# Mutations at the interface of a nanobody and ApaG

Target, the Co2+/Mg2+ efflux protein ApaG from Flavobacteriales: MTTALNSGIIISVDSRYEEKFSNPIAKLYLFSYGIRIENKNEGAIQLISRYWKITDSNTHEREVKGEGVIGEKPIIKPGESYTYRSSCDFTTDMGKMSGYYVMKNLESGLNFNVEIPEFSLIVPYKLN

Starting nanobody (VHH): EVQLVESGGGLVQAGGSLRLSCVASGIIIRARDMAWYRQPPGNERDWVATIVVDDTTYADSVKGRFTVSRDNAKNTLYLQMNSLEPEDTATYYCWDENKDIWGQGTLVTVSS

In silico complex, binder last:
């Protein structure tokens, strides 16, 4: 679990290797990751868009940009949190992800970025 | 050359069922976050359902009536729609979240 506080937003990330959906012989390594976003601000916020930089251990990089997450642009009230799960495929058995969300403060109408802490995605047998 | 091709739409009576298919090429569908959206005539596109790995989530309006699944051998995403209502009339799209890629859609018309 990786956790960061930024602009009154706590982001926590957990990840796991999805062995049953992976195929190492075909160089397909699937990971899922859970995101918890907790709003410590006094006003409600809305997640507008996301940006991910995804780095494979062979140094290949790619980007994912898009509106919302998993089909939603959640509104998170003060003191509340939002949780979702997503996945990422790699061609090697380890890599990393980092990025940011674009959030909107619903009281001010202003957008702001919230950094997502970098986290590693490593097949369990590599941790030894 | 990623393509998503929806099919299975048509005219159905209220209370009926349809199964929509989304055949993918250029991606491995089990490795992608996939979703179904719909666009009612003259309205905005609405989220219907999402599948991540084997976890599914649904919009409140379709919970208990619609089921998302996939057949990884056929590289195909399905939407099973039961107990259809006239309000379900829309063009249905599948979507690959990782690439922000949409299919061309399949029309479902539910008559009363």
């Amino acid at each position: 679990m990786t956790t960061a506080l930024n602009s009154g937003i706590i982001i926590s990330v957990d990840s796991r290797y999805e062995e049953k959906f992976s195929n190492p012989i075909a160089k397909l390594y699937l990971f899922s990751y859970g995101i918890r976003i907790e709003n410590k601000n006094e006003g409600a916020i809305q997640l507008i868009s996301r940006y991910w930089k995804i780095t494979d251990s062979n140094t290949h990089e790619r980007e994912v940009k898009g509106e919302g997450v998993i089909g939603e642009k959640p509104i998170i009230k003060p003191g509340e949190s939002y949780t979702y799960r997503s996945s990422c495929d790699f061609t090697t058995d380890m890599g990393k992800m980092s990025g940011y969300y674009v959030m909107k403060n619903l009281e001010s109408g202003l957008n702001f970025n919230v950094e997502i802490p970098e986290f590693s995605l490593i097949v369990p047998y590599k941790l030894n | 050359e990623v393509q998503l091709v929806e099919s299975g739409g048509g005219l159905v009576q209220a209370g009926g069922s349809l199964r929509l298919s989304c055949v993918a090429s250029g991606i491995i569908i089990r490795a992608r976050d996939m979703a179904w959206y719909r666009q009612p005539p003259g309205n905005e596109r609405d989220w219907v359902a999402t599948i991540v790995v084997d976890d599914t989530t649904y919009a409140d309006s379709v919970k208990g009536r619609f089921t998302v699944s996939r057949d990884n051998a056929k590289n195909t995403l399905y939407l099973q729609m039961n107990s259809l209502e006239p309000e379900d009339t829309a063009t249905y799209y599948c979507w690959d979240e990782n690439k922000d890629i949409w299919g061309q859609g399949t029309l479902v018309t539910v008559s009363s």

The site lies across several target strands and the neighboring helix and loops. The nanobody's CDR1 and CDR2 meet target E18, F21, L28, S86 and S87, its CDR3 reaches target R50 and I70, and its framework residue W47 rests on target G71 and E72. Numbering is sequential along each chain, not an antibody scheme, and residues belong to the nanobody unless marked as the target's.

All structures, and all verdicts on whether binding rises, falls or holds, come from computation rather than measurement. Each design is built on and compared with the reference, the best sequence so far.

## Design 1: V52S and N98Y

This design changes V to S at position 52 in CDR2 and N to Y at position 98 in CDR3. V52 packs against target S86, while N98 grazes target V64 and S87. The pair is predicted to impair binding severely, and no reliable complex emerges. Lost nonpolar packing or the added ring could be responsible, but their effects cannot be separated.

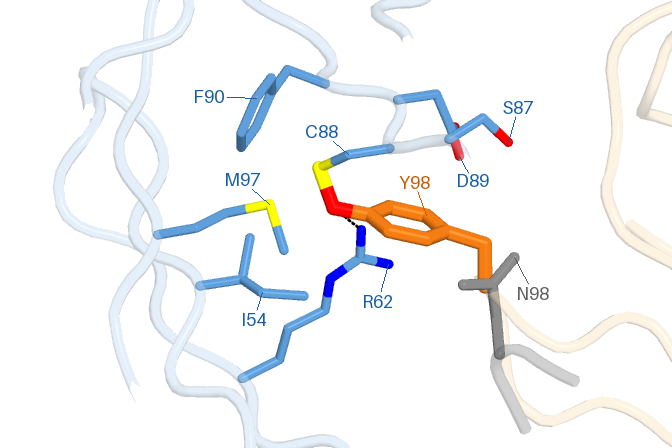
N to Y at position 98 near target R62, S87 and D89, with the old side chain gray, the new one orange and target residues blue. Here and below, any dashes link polar atoms that lie close in one sampled model; the description keeps to bonds found in a majority of the models.

## Design 2: V52Y and D55Q

Two CDR2 mutations come together: V to Y at position 52, which sits on target S86, and D to Q at position 55, which brushes target R85. The design is predicted to bind far more weakly, with no dependable placement. Tyrosine may crowd the strand, and glutamine gives up a negative charge near an arginine, though neither effect is isolated.

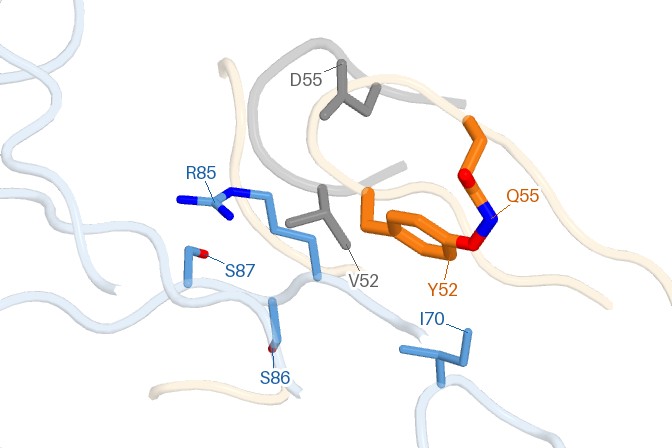
V to Y at position 52 and D to Q at position 55, with target I70, R85, S86 and S87.

## Design 3: V52H

The valine against target S86 now changes alone, V to H at position 52. The design comes out far behind in the prediction, and its binding geometry is uncertain. Together with the serine and tyrosine designs, this suggests that the spot suits a compact, branched, nonpolar side chain.

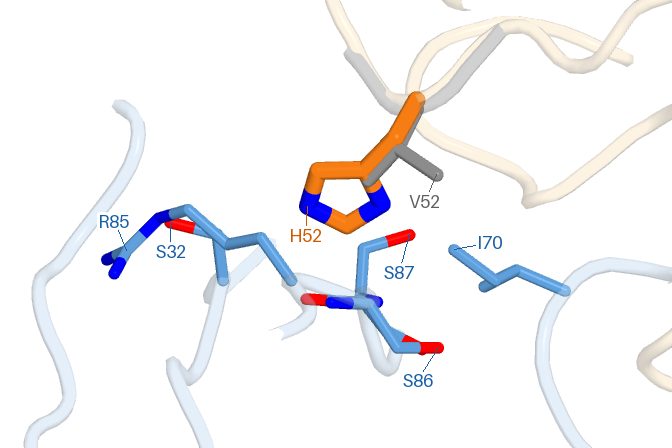
V to H at position 52, laid onto the reference pose beside target R85, S86 and S87.

## Design 4: A31W

In CDR1, A to W at position 31 replaces a methyl group that touches target L28. The mutation is predicted to impair binding greatly, leaving no trustworthy model of the complex. Although the neighboring leucine is hydrophobic, the rigid indole is probably too large for the space beside it.

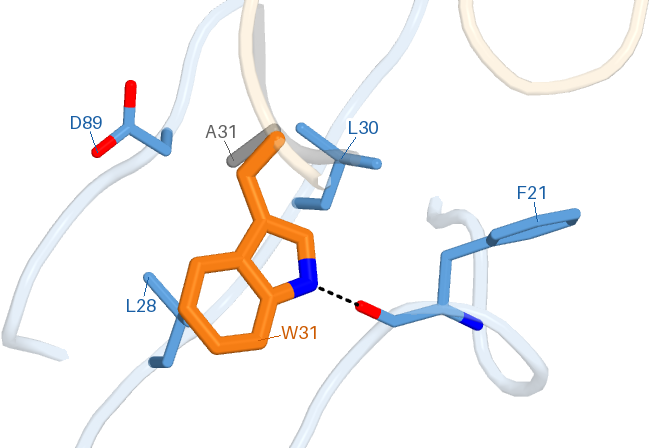
A to W at position 31, with target F21, L28, L30 and D89.

## Design 5: V53A

V to A at position 53 shortens a CDR2 side chain that lies against target E18 and F21. Much weaker binding is predicted, and the nanobody cannot be placed with confidence. The valine's methyl groups likely supply packing against the phenylalanine that alanine cannot reach.

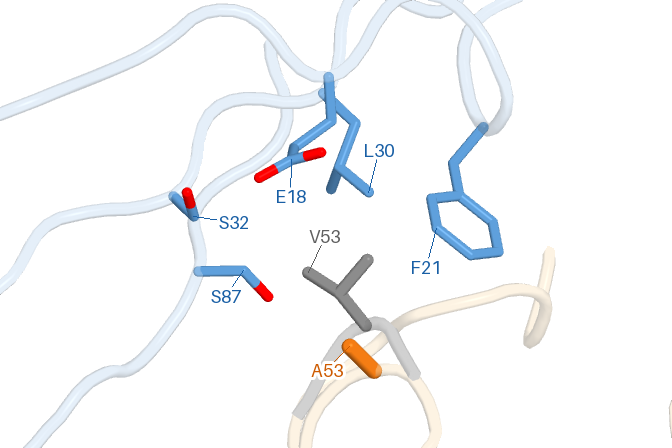
V to A at position 53, with target E18, F21 and L30.

## Design 6: T50W

T to W at position 50 enlarges a CDR2 residue that makes only marginal contact with target I70. This design falls far behind in the prediction and yields no convincing complex. A light contact need not mean spare room, and tryptophan may collide with the target loop.

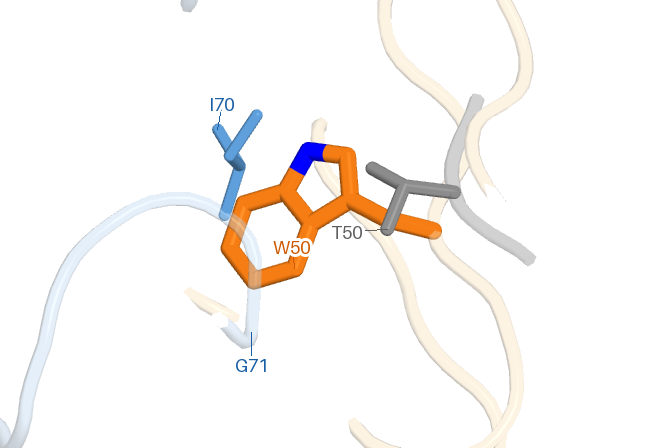
T to W at position 50, with target I70 and G71.

## Design 7: D54P

The mutation is D to P at position 54, where the CDR2 aspartate leans on target F21. It is predicted to impair binding sharply, with no reliable arrangement of the two proteins. Proline restricts the backbone and removes its amide hydrogen, which may distort the turn that presents V52 and V53.

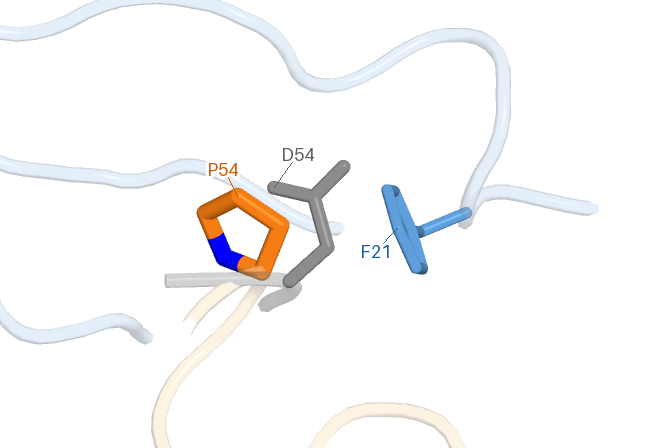
D to P at position 54, beside target F21.

## Design 8: E97D

E to D at position 97 removes one methylene in CDR3. The glutamate packs against target R50, forms a salt bridge with it and hydrogen-bonds to the backbone of target I70. The design is predicted to bind more tightly and becomes the reference.

D97 keeps the salt bridge, although the packing and the bond to target I70 are absent from this model. The shorter side chain may fit the gap better or lose less freedom on binding.

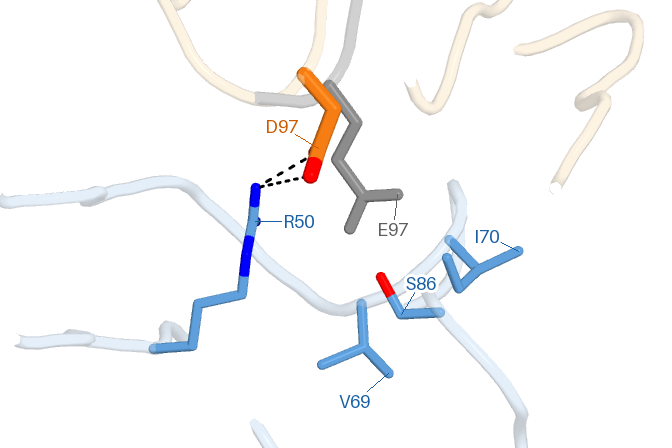
E to D at position 97, with target R50, V69, I70 and S86.

## Design 9: K99L

K to L at position 99 replaces a CDR3 lysine that has no persistent contact with the target. The design is predicted to bind far more weakly, and its placement is unreliable. The contacts offer no explanation.

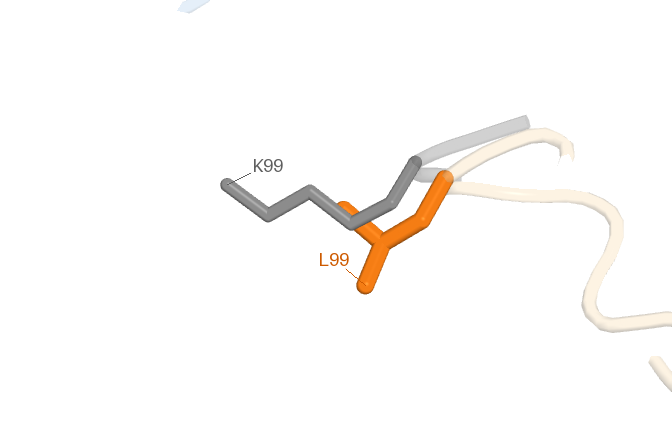
K to L at position 99, with no target residue close enough to draw.

## Design 10: R30F and A31Y

CDR1 receives R to F at position 30 and A to Y at position 31. R30 packs against target F21 and hydrogen-bonds to its backbone, while A31 touches target L28 and D89 in the current reference. The pair comes out far behind in the prediction, without a credible complex. Phenylalanine lacks arginine's side-chain donors and tyrosine may crowd its neighbors, so either could contribute.

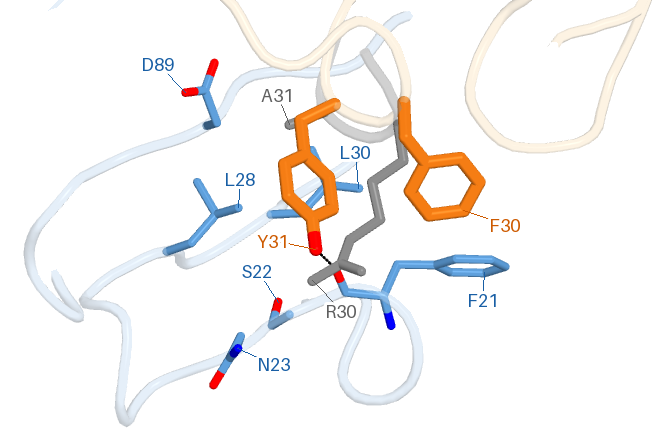
R to F at position 30 and A to Y at position 31, with target F21, N23, L28 and D89.

## Design 11: A31L

A to L at position 31 extends the side chain facing target L28 and D89. The mutation is predicted to improve binding and is carried forward alongside D97.

L31 retains alanine's contacts and also reaches target L30. Leucine appears to fill a hydrophobic recess between the target leucines, with enough flexibility to fit where the aromatic rings do not.

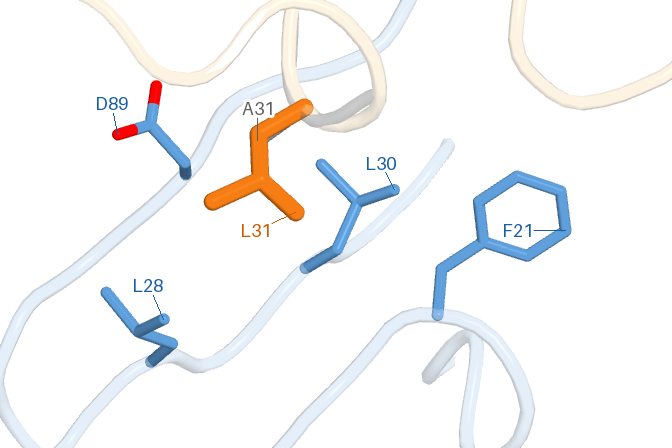
A to L at position 31, with target F21, L28, L30 and D89.

## Design 12: K99L

K to L at position 99 is applied to the reference containing L31, in which the lysine still has no lasting target contact. The design is predicted to bind more weakly. Leucine makes no lasting contact either, so any cost is presumably indirect, perhaps through loop shape or overall charge.

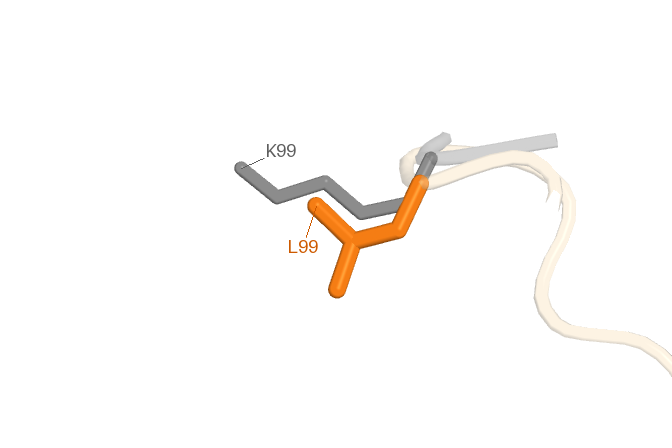
K to L at position 99, shown without target residues because none is near enough.

## Design 13: D54E

D to E at position 54 lengthens the acidic side chain resting on target F21. Predicted binding is essentially unchanged, and the reference keeps its aspartate. E54 also packs against target F21, while D33 loses its packing on target S87. Given the proline result, this position seems more sensitive to backbone geometry than to side-chain length.

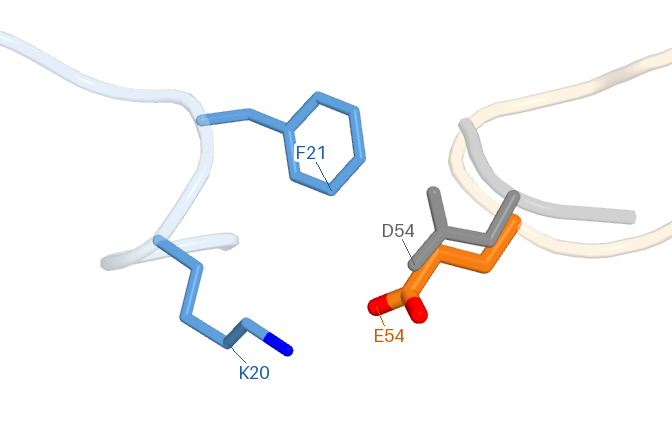
D to E at position 54, with target K20 and F21.

## Design 14: L31Y

L to Y at position 31 puts a phenol ring in place of the leucine that contacts target L28, L30 and D89. This is predicted to impair binding greatly.

Y31 touches the same residues and adds a hydrogen bond to the backbone of target F21, but I28 loses its packing against target L28. The ring may push CDR1 out of place, consistent with the other aromatic designs at this position. An added hydrogen bond need not compensate for a poorer fit.

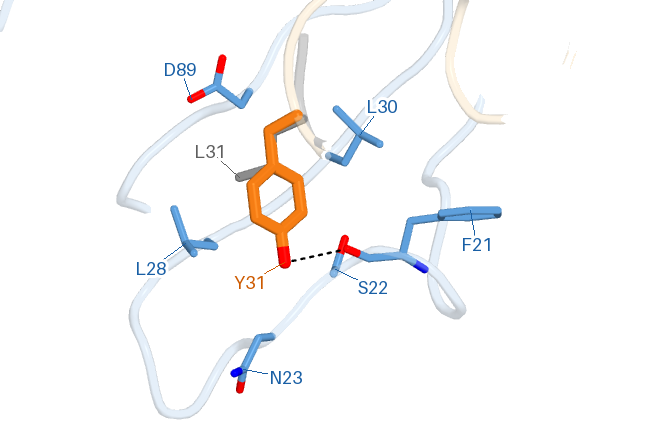
L to Y at position 31, with target F21, L28, L30 and D89.

## Design 15: D97N

D to N at position 97 neutralizes the residue that engages target R50 through a salt bridge and, in this reference, a hydrogen bond from its own backbone. The design comes out about level in the prediction, and D97 stays.

N97 preserves the backbone bond and replaces the salt bridge with a hydrogen bond. Since aspartate and asparagine perform alike and glutamate less well, length appears to matter more than charge.

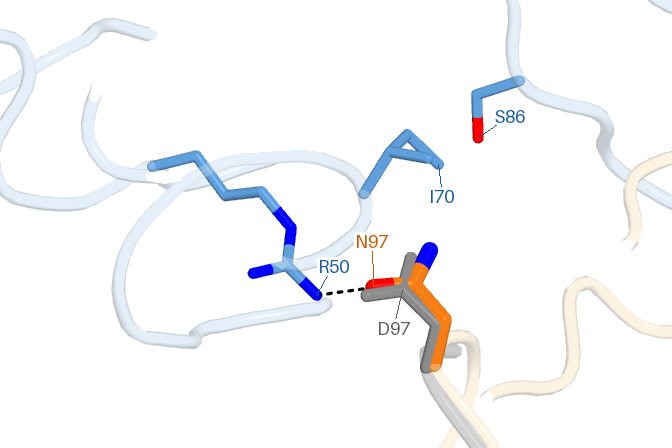
D to N at position 97, with target R50, I70 and S86.

## Design 16: V53Q

V to Q at position 53 places a longer, polar side chain where valine meets target E18 and F21. The design is predicted to bind much more weakly, and no well-defined complex results. Both trimming and lengthening this residue are unfavorable, which points to a need for valine's size and nonpolar surface.

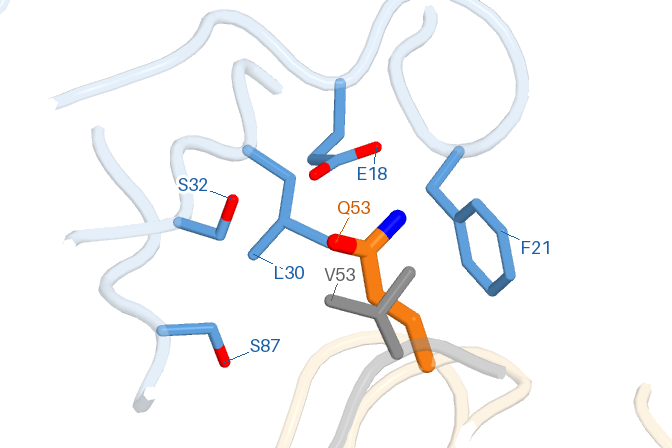
V to Q at position 53, laid onto the reference pose with target E18, F21 and L30.

## Design 17: R32H and D100Q

This design combines R to H at position 32 in CDR1 with D to Q at position 100 in CDR3. R32 forms a salt bridge with target D89, and D100 grazes target K65. The pair comes out far ahead in the prediction and becomes the reference.

H32 retains only a faint contact with target D89, and Q100 lightly touches target R50, K65, G66 and E67. The clearer gains lie elsewhere: A35 and W95 now pack against target I70, and framework Y37 hydrogen-bonds to the backbone of target G71. The nanobody may settle more closely onto this target loop, but neither mutation can be credited alone.

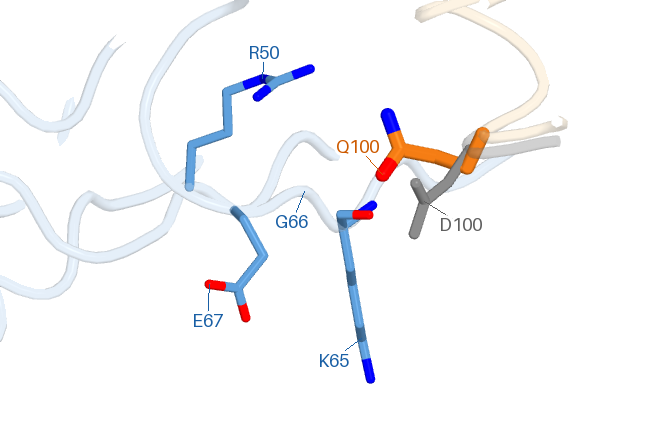
D to Q at position 100, with target R50, K65, G66 and E67.

## Design 18: K99L

K to L at position 99 is made with H32 and Q100 present, the lysine again lacking a stable target contact. Predicted binding is about the same, and K99 is retained.

L99 also stays clear of the target. W47 gains packing on target E72, while the packing of D33 on target S86, that of A35 on target I70, and the Y37 bond to target G71 are lost. These shifts do not explain why the same mutation fares differently in different backgrounds.

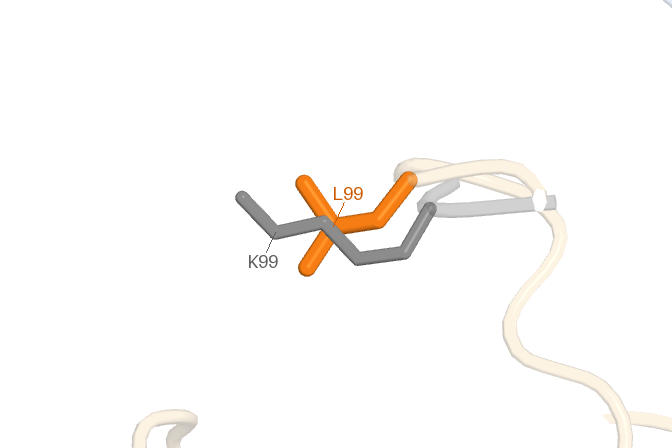
K to L at position 99, with no target residue within drawing range.

## The resulting nanobody

Design 17 is the best overall, carrying L31, H32, D97 and Q100. It is predicted to bind far more tightly than the starting nanobody, and its interface is modelled with confidence.

Its sequence: EVQLVESGGGLVQAGGSLRLSCVASGIIIRLHDMAWYRQPPGNERDWVATIVVDDTTYADSVKGRFTVSRDNAKNTLYLQMNSLEPEDTATYYCWDDNKQIWGQGTLVTVSS

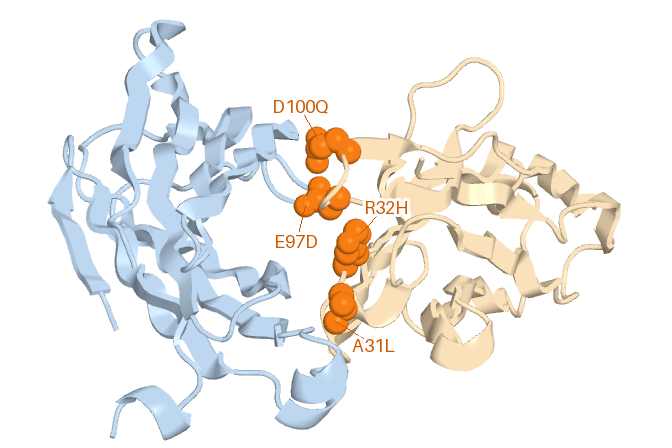
The whole final complex, with the target pale blue, the nanobody pale orange and side chains that differ from the start as orange spheres.

## What the predictions favor against ApaG

The predictions favor closely fitted nonpolar side chains around target F21, L28, L30 and S86: leucine at position 31 and valine at positions 52 and 53. I28 and R30 complete this patch, and position 54 accepts either acidic residue. D33, never varied, hydrogen-bonds to target S86 and S87.

Target R50 is best met by a short polar residue at position 97, either aspartate or asparagine. Nearby, A35, T50, W95 and D97 pack around target I70, while Y37 and W47 engage target G71. H32 and Q100 are favored as a pair, even at the cost of the salt bridge to target D89.

The predictions disfavor aromatic rings at positions 31, 50 and 52, alanine or glutamine at position 53, and proline at position 54. Leucine at position 99 brings no advantage in any background tried. Across this site, side-chain fit appears to count for more than added bulk or any single salt bridge.